The target is a thioredoxin from an unclassified Nitrospirota bacterium, a member of a family of small redox proteins. The site consists mostly of loops, with some helix and strand alongside, and the binder is an antibody Fv.

Target sequence: MKFFEILKKNAGANGKSNEITIINVDDHTFRTEVVQSDLPVLAYLWAEWCPSCIRQSKVIDEIAGTVSQKMRIVKINVDQSRQIVQLYSIRSIPTILLIRNGLELKRMVGCKSKRAIIKIVKQSLPVINFSATPALEDQLP

Starting binder: VH: EVQLQQSGAELVKPGASVKLSCTASGFTITDYAMHWVKQRPEKGLEWIGRIYTRVGHIKYDPKFQDKATITADTSSNTAYLQLSSLTSEDTAVYYCAGGEHFQLPYWGQGTTLTVSS VL: DIQMTQSPASLSASVGETVTITCRASGNIDDKLAWYQQKQGKSPQLLVYNVDKLADGVPSRFSGSGSGTQYSLKINSLQPEDFGSYYCQHGGIYTLTFGGGTKLEIK

Predicted starting complex, target first:
Amino acid sequence: MKFFEILKKNAGANGKSNEITIINVDDHTFRTEVVQSDLPVLAYLWAEWCPSCIRQSKVIDEIAGTVSQKMRIVKINVDQSRQIVQLYSIRSIPTILLIRNGLELKRMVGCKSKRAIIKIVKQSLPVINFSATPALEDQLP
Amino acid sequence: EVQLQQSGAELVKPGASVKLSCTASGFTITDYAMHWVKQRPEKGLEWIGRIYTRVGHIKYDPKFQDKATITADTSSNTAYLQLSSLTSEDTAVYYCAGGEHFQLPYWGQGTTLTVSS
Amino acid sequence: DIQMTQSPASLSASVGETVTITCRASGNIDDKLAWYQQKQGKSPQLLVYNVDKLADGVPSRFSGSGSGTQYSLKINSLQPEDFGSYYCQHGGIYTLTFGGGTKLEIK
């Protein structure tokens, strides 16, 4: 009977430790997922009706696929997050906030390229790495 | 080329309703916000409201909330502005406008509405 | 809600002059400001977006600047085709607001 070996095989298959899961955050989960986070948080503010936000969301997904485990990425829908919008004085979308201990470190208003977001994150938090860096960041031998 | 083609001029009596149209070509209205803007003679631009047709999200300026109804028909790529209980204060040119962001790169030619006894 | 106060309401200038139109927001607008030109009898046309970005086809004699609550549109070396009305505009999350407009007359 191979039941025990099936359980070990399934447990080993869960070893995807390097991927960042993007969490949807609203007024109810904000304190737990953002304020109480031990990691800095890249918070993306958006709405379903916002066409540029849909394009920006794809860039956020790409960043999540390349960023080290030393940063948390969250998406905050402004239609469901009125307290968060007021707390950070959000006046437009899309907007990206870099947050540590609930405090805003950086604000990126409007659509931003992957390269632009990575640059600002690295400038603010040099310990955060990304697996696919821009060519200009690569030093020639 | 992007074009917003608006319906023709309207002459209506006070108390009536009117429905203005704006048909887009060169882009699909589900990809943009469609806005309506009022301009009375010798006056500036007043934003009426907008629709995001992908999810049916509509917002109005509060002073137009009880005057205007914005709708759209995605199969005909057309946005509509209905104005009710017309008065002389509704005499104006009405523009439709569209864009991806909260700026308006695309404008229709305007529809003149005259409300007269 | 954000209010946009535009000045001057009217302005006369000669061809070749440089003019500046200003727009003040009642609160911080995160640089979400646009400028439009409306020639007599025509629809508005986007000139500048995001404070200082020229829309396609707009001549380089137009420039935008500002931050926070104070913004300006500058027109260098006025041309005859530049007369008309100019509007600033802010776009918030849900609503848009236009300034009162500036009528530019060329003499």

All structures and outcomes here are computed predictions, untested by experiment. Numbering runs sequentially along each chain, rather than by an antibody scheme. Binder residues are marked heavy or light; all others belong to the target.

At the outset, heavy CDR-H2 lies against Trp49, while light CDR-L1 and CDR-L3 meet the loop around Arg91.

## Serine in CDR-L3

Does the light G91S variant gain or lose affinity compared with the starting design? Neither; predicted affinity is about conserved. Light Gly91 only grazes the target's Arg91, and serine does the same, so its hydroxyl seems to add little. The start remains the running best.

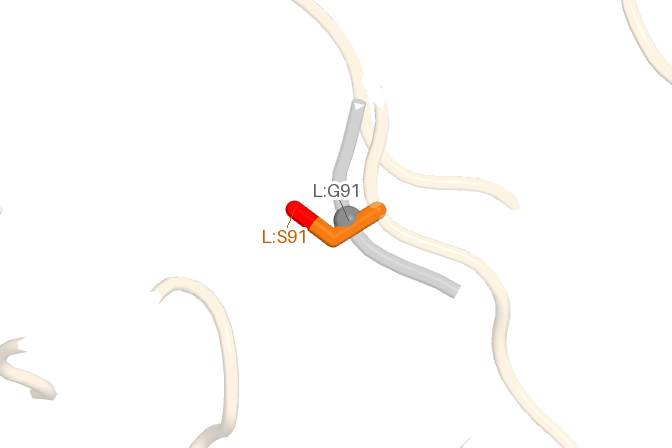
Light G91S, with no target residue near enough to draw; close-ups show old side chains in gray, new ones in orange and target residues in blue. The close-ups each come from a single predicted structure, whose polar contacts are dashed; a bond that most other predictions lack is treated as absent in the text.

## Both third loops

True or false: heavy E100Q with light G92L would favor binding? False; the pair is predicted to disfavor it and is dropped. Heavy Glu100 in CDR-H3 forms a salt bridge with Arg55, and light Gly92 in CDR-L3 brushes Arg91. The variant cannot be placed reliably. Either the missing charge or the added bulk could be responsible.

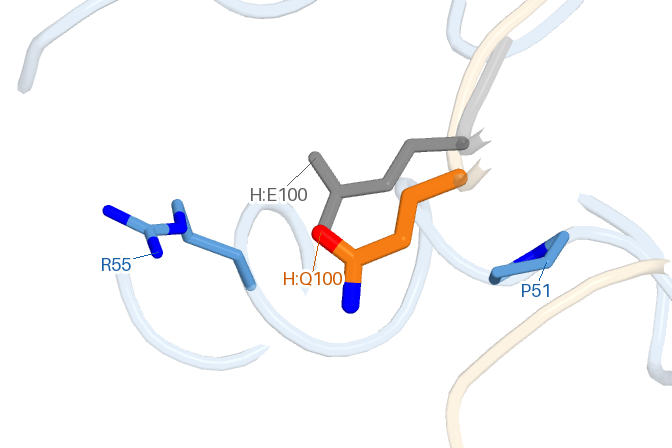
Heavy E100Q beside Pro51 and Arg55.

## Tyrosine in CDR-L1

Is light N28Y good or bad for binding? Good, by prediction, and it becomes the running best. Like asparagine, the tyrosine rests against Arg91 and makes a backbone hydrogen bond to it. A ring may offer arginine a broader surface, but the contacts alone do not explain the gain.

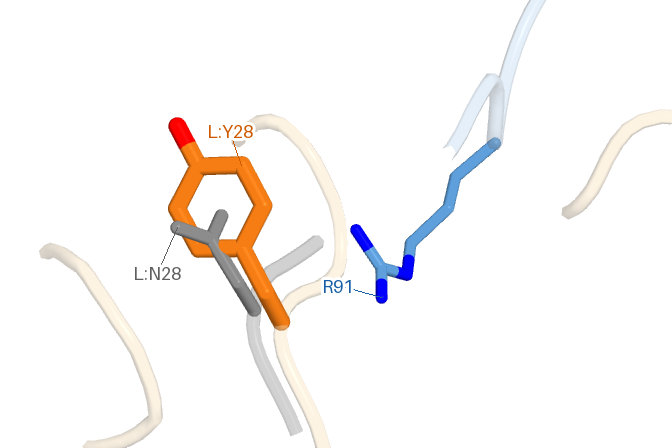
Light N28Y beside Arg91.

## An acid near arginine

Which way does light Y28E shift affinity? Downward, in the prediction, so tyrosine stays. Glutamate keeps the backbone hydrogen bond to Arg91 but loses the packing, and no salt bridge forms despite the opposite charges. Heavy Arg54 also loses its hydrogen bond to the Glu48 backbone. Either loss may contribute.

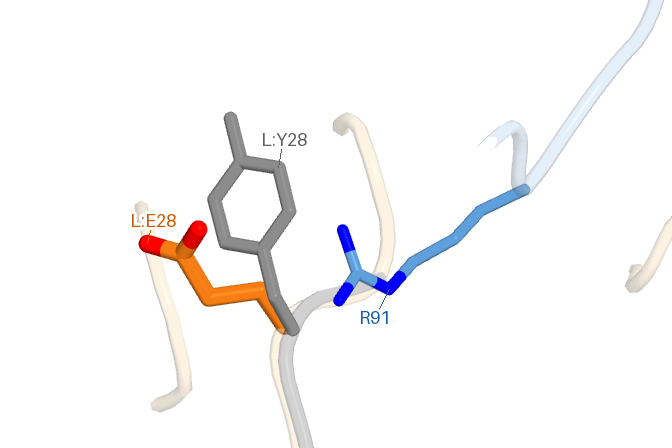
Light Y28E beside Arg91.

## Moving a positive charge

Does heavy R54T with heavy E100R strengthen the binder's hold? No, predicted binding gets far weaker, and neither swap is kept. In the running best, heavy Arg54 in CDR-H2 bonds to the Glu48 backbone and heavy Glu100 lies against Pro51. The variant's placement is uncertain. Threonine may be too short for that bond, and the new arginine might repel Arg55.

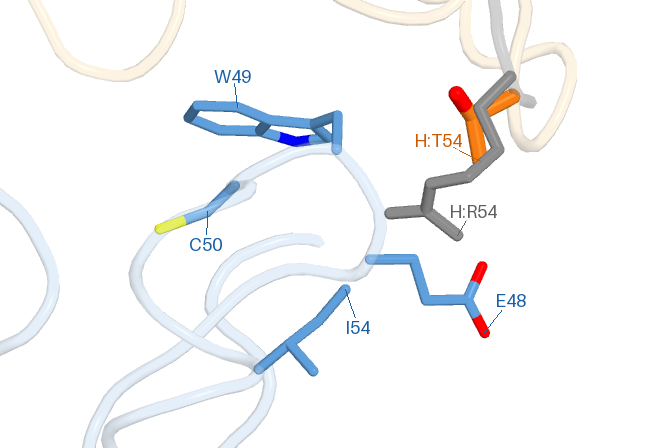
Heavy R54T with Glu48, Trp49, Cys50 and Ile54.

## Asparagine in CDR-H2

Suppose we introduce heavy H57N: what happens to binding? It is expected to stay about put, so histidine remains. Heavy His57 packs against Trp49 and hydrogen-bonds to it, whereas asparagine bonds to Asp79. Heavy Phe102 gains Trp49, and light Ile93 and light Tyr94 reach Val78. Meanwhile, heavy Val55 and light Tyr94 leave Trp49, and heavy Tyr52 leaves Pro51. The exchanges apparently cancel.

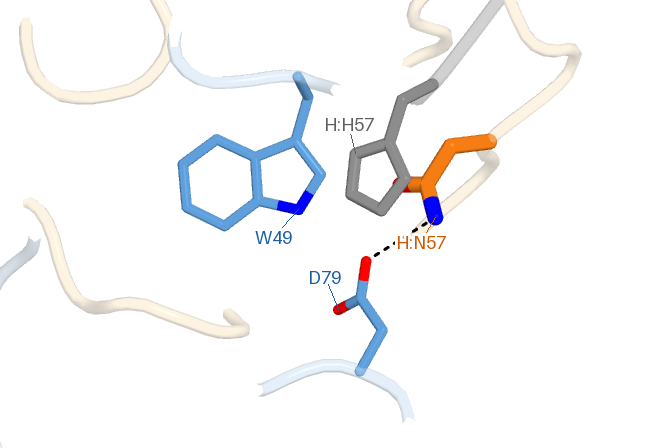
Heavy H57N with Trp49 and Asp79.

## Valine in CDR-H2

Does the heavy Y52V variant gain or lose affinity? It gains predicted affinity and becomes the running best. The tyrosine covers Trp49 and Pro51, while valine touches only Trp49, and heavy His57 loses its hydrogen bond there. However, heavy His101 now meets Cys50, and light Asp30 bonds to the Ser92 backbone. A smaller hydrophobic group may let neighboring loops settle more comfortably.

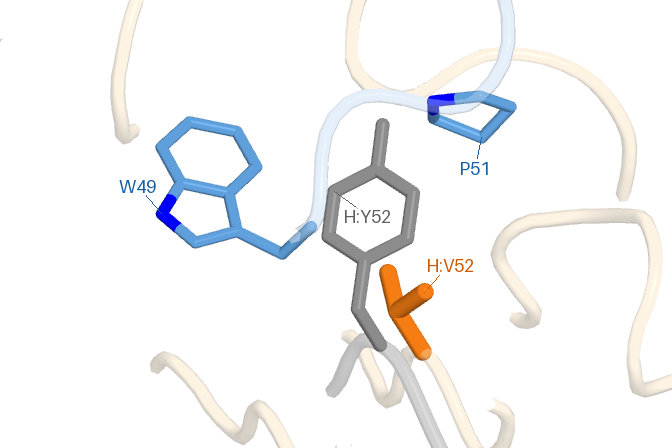
Heavy Y52V with Trp49 and Pro51.

## Neighbors in CDR-L3

True or false: light I93F with light Y94G would favor binding? False; they are predicted to disfavor it strongly and are discarded. Light Ile93 nestles among Trp49, Ile90, Arg91, Ser92 and Ile93, while light Tyr94 contacts Trp49 and hydrogen-bonds to Asp79. No dependable pose emerges. Phenylalanine may fit the hollow poorly, and glycine removes the neighboring side chain altogether.

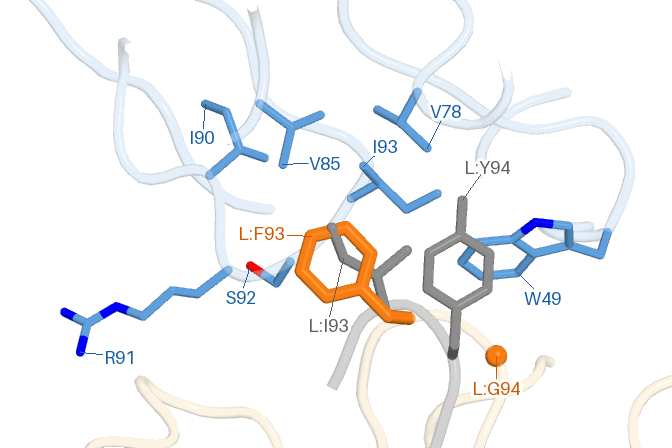
Light I93F and Y94G with Trp49, Val78, Val85 and Ile90 through Ile93.

## Tyrosine and glycine

Is heavy E100Y with light I93G good or bad for binding? Very bad, by prediction, and the running best stands. These swaps remove the acid paired with Arg55 and the isoleucine bridging Trp49 and the Arg91 loop. The variant has no convincing placement. Lost hydrophobic packing is a plausible cause, though neither swap is isolated.

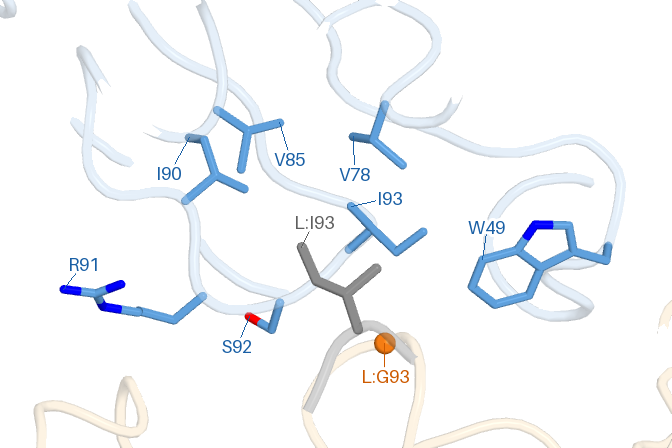
Light I93G, overlaid on the earlier pose, with Trp49, Val78, Val85 and Ile90 through Ile93.

## Threonine and tryptophan

Which way do heavy E100T and light Y28W shift affinity? Sharply downward, in the prediction, so both are left behind. Heavy Glu100 pairs with Arg55, while light Tyr28 now only skims Arg91. The new pose is unreliable. Threonine cannot form a salt bridge, which may matter, but tryptophan's bulk could also interfere.

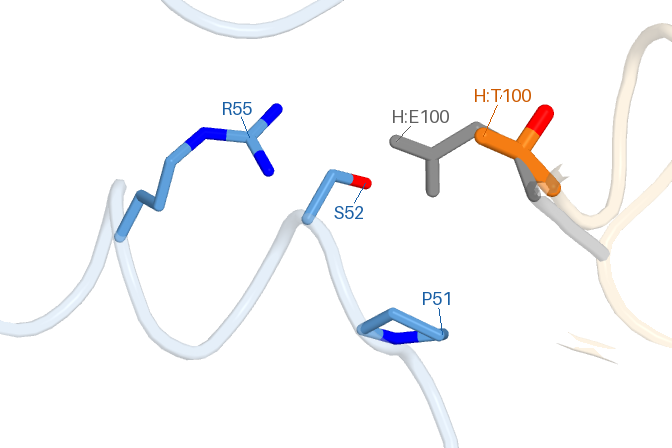
Heavy E100T, overlaid on the earlier pose, with Pro51, Ser52 and Arg55.

## Phenylalanine in both first loops

Do heavy Y32F and light D30F strengthen the hold? No, modelled binding weakens greatly, and the running best is unchanged. Heavy Tyr32 hardly reaches Pro51, but light Asp30 hydrogen-bonds to Ser92, including its backbone, and touches Val109. The variant's position is unresolved. Phenylalanine's ring cannot replace those bonds, making the light swap the likelier suspect.

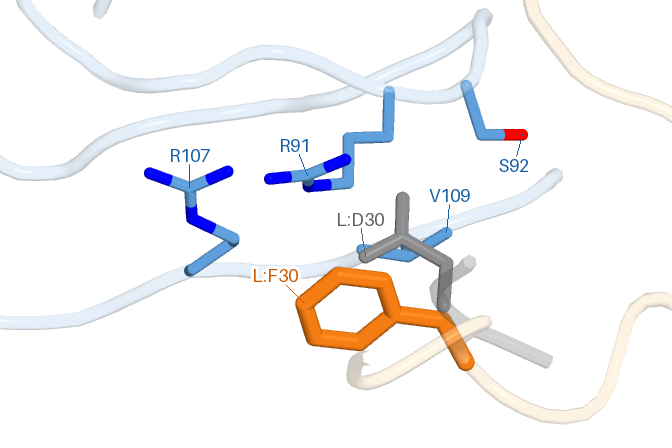
Light D30F with Arg91, Ser92, Arg107 and Val109.

## An acid and a hydroxyl

Suppose we introduce heavy H57D and heavy F102Y: what happens? Predicted binding increases, giving a new running best. Heavy Phe102 in CDR-H3 only brushes Ser52, whereas tyrosine lies against Ser92 and bonds to the Ile93 backbone. Heavy Asp57 retains contact with Trp49, though it sits near the like-charged Asp79.

The pose also shifts. Heavy Lys59 gains Trp49 and a salt bridge with Asp79, perhaps easing that repulsion, and light Ile93 reaches Val78. Heavy Arg54 leaves Ile54, heavy His101 leaves Cys50, and heavy Glu100 gives up its salt bridge, which thus appears dispensable in this pose. Neither swap can take sole credit.

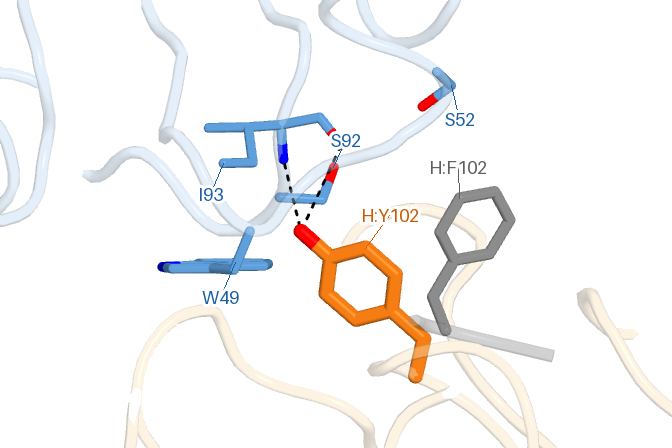
Heavy F102Y with Trp49, Ser52, Ser92 and Ile93.

## Arginine and phenylalanine

Does the variant with light Y28R and light Y94F gain or lose affinity? It gains predicted affinity, and both swaps join the running best. Light Arg28 preserves the backbone hydrogen bond to Arg91. Light Phe94 gives up tyrosine's bond to the Val78 backbone but extends its packing from Val78 and Arg82 to Val85, suggesting that a nonpolar ring suits this patch. Light Ile2 and light Asp30 also gain contact with Arg91. The two swaps' contributions cannot be separated.

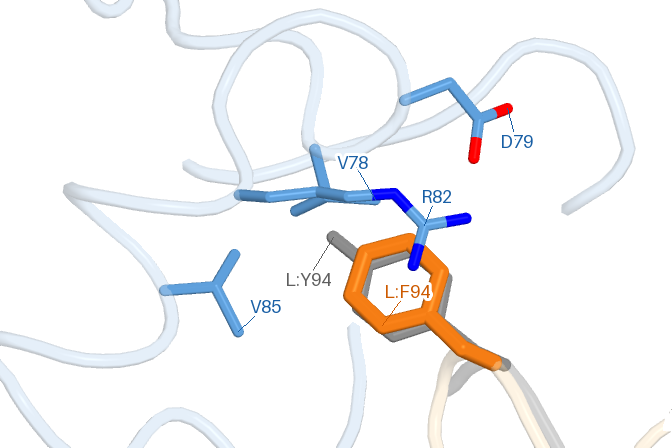
Light Y94F with Val78, Asp79, Arg82 and Val85.

## Tryptophan and glycine

True or false: heavy Y102W with light I93G would favor binding? False; predicted binding falls steeply, so neither is retained. Heavy Tyr102 touches Ser92 and bonds to the Ile93 backbone, while light Ile93 spans Trp49, Val78 and Ile90 through Ser92. No trustworthy pose results. Losing the hydroxyl, emptying the hollow, or both could explain this.

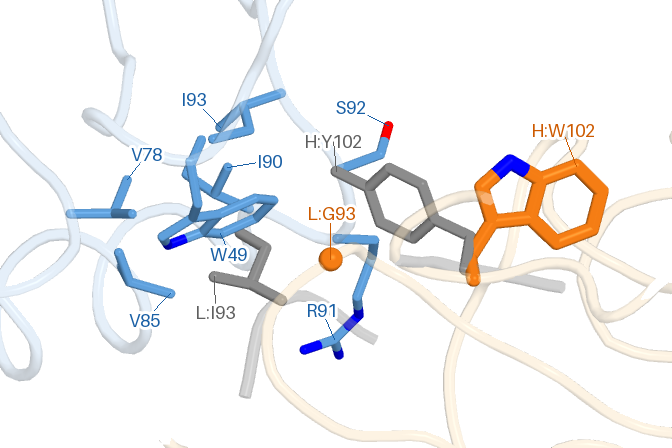
Light I93G and heavy Y102W, overlaid on the earlier pose, with Trp49, Val78, Val85 and Ile90 through Ile93.

## Tyrosine and lysine

Is light D30Y with light F94K good or bad for binding? Very bad, by prediction, and the running best holds. Light Asp30 bonds to Ser92 and touches Arg91 and Val109, while light Phe94 covers Val78, Arg82 and Val85. The variant cannot be positioned with confidence. Tyrosine may disrupt the Ser92 bonds, and lysine would bring positive charge near two valines and an arginine.

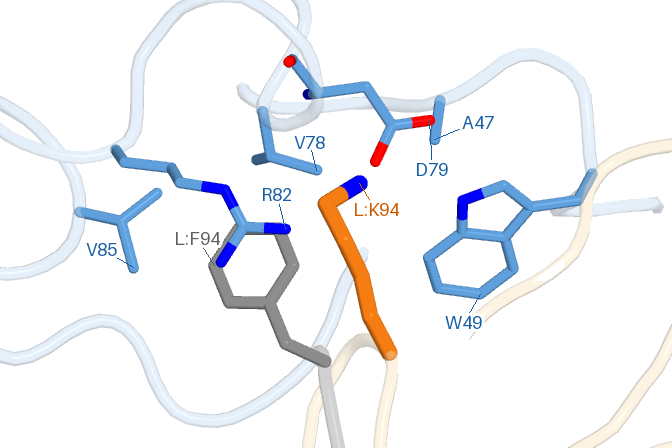
Light F94K, overlaid on the earlier pose, with Ala47, Trp49, Val78, Asp79, Arg82 and Val85.

## What the target wants

The best design carries heavy Y52V, H57D and F102Y with light N28R and Y94F. It is predicted to bind far better than the start, with a confidently modelled interface.

Final binder: VH: EVQLQQSGAELVKPGASVKLSCTASGFTITDYAMHWVKQRPEKGLEWIGRIVTRVGDIKYDPKFQDKATITADTSSNTAYLQLSSLTSEDTAVYYCAGGEHYQLPYWGQGTTLTVSS VL: DIQMTQSPASLSASVGETVTITCRASGRIDDKLAWYQQKQGKSPQLLVYNVDKLADGVPSRFSGSGSGTQYSLKINSLQPEDFGSYYCQHGGIFTLTFGGGTKLEIK

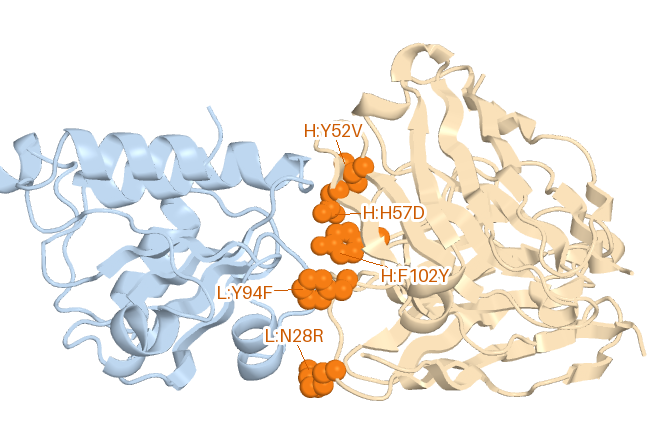
The final complex, with the target pale blue, the binder pale orange and side chains that differ from the start as orange spheres.

The predictions favor surrounding Trp49 with compact hydrophobic groups at heavy Val52, heavy Val55 and light Ile93, supported by heavy Asp57, heavy Lys59 and heavy His101. They also favor a nonpolar ring at light 94 against Val78, Arg82 and Val85, and a positive charge at heavy 59 facing Asp79.

Along the Arg91 loop, they favor hydrogen bonding: a small acid at light 30 for Ser92, tyrosine at heavy 102 for the Ile93 backbone, and a backbone bond from light 28, where tyrosine or arginine features in improved designs.

They argue against glutamate at light 28. With less certainty, because these swaps come only in pairs, they also discourage rings at light 30, glycine or phenylalanine at light 93, glycine or lysine at light 94, and replacing heavy Glu100 in the earlier pose.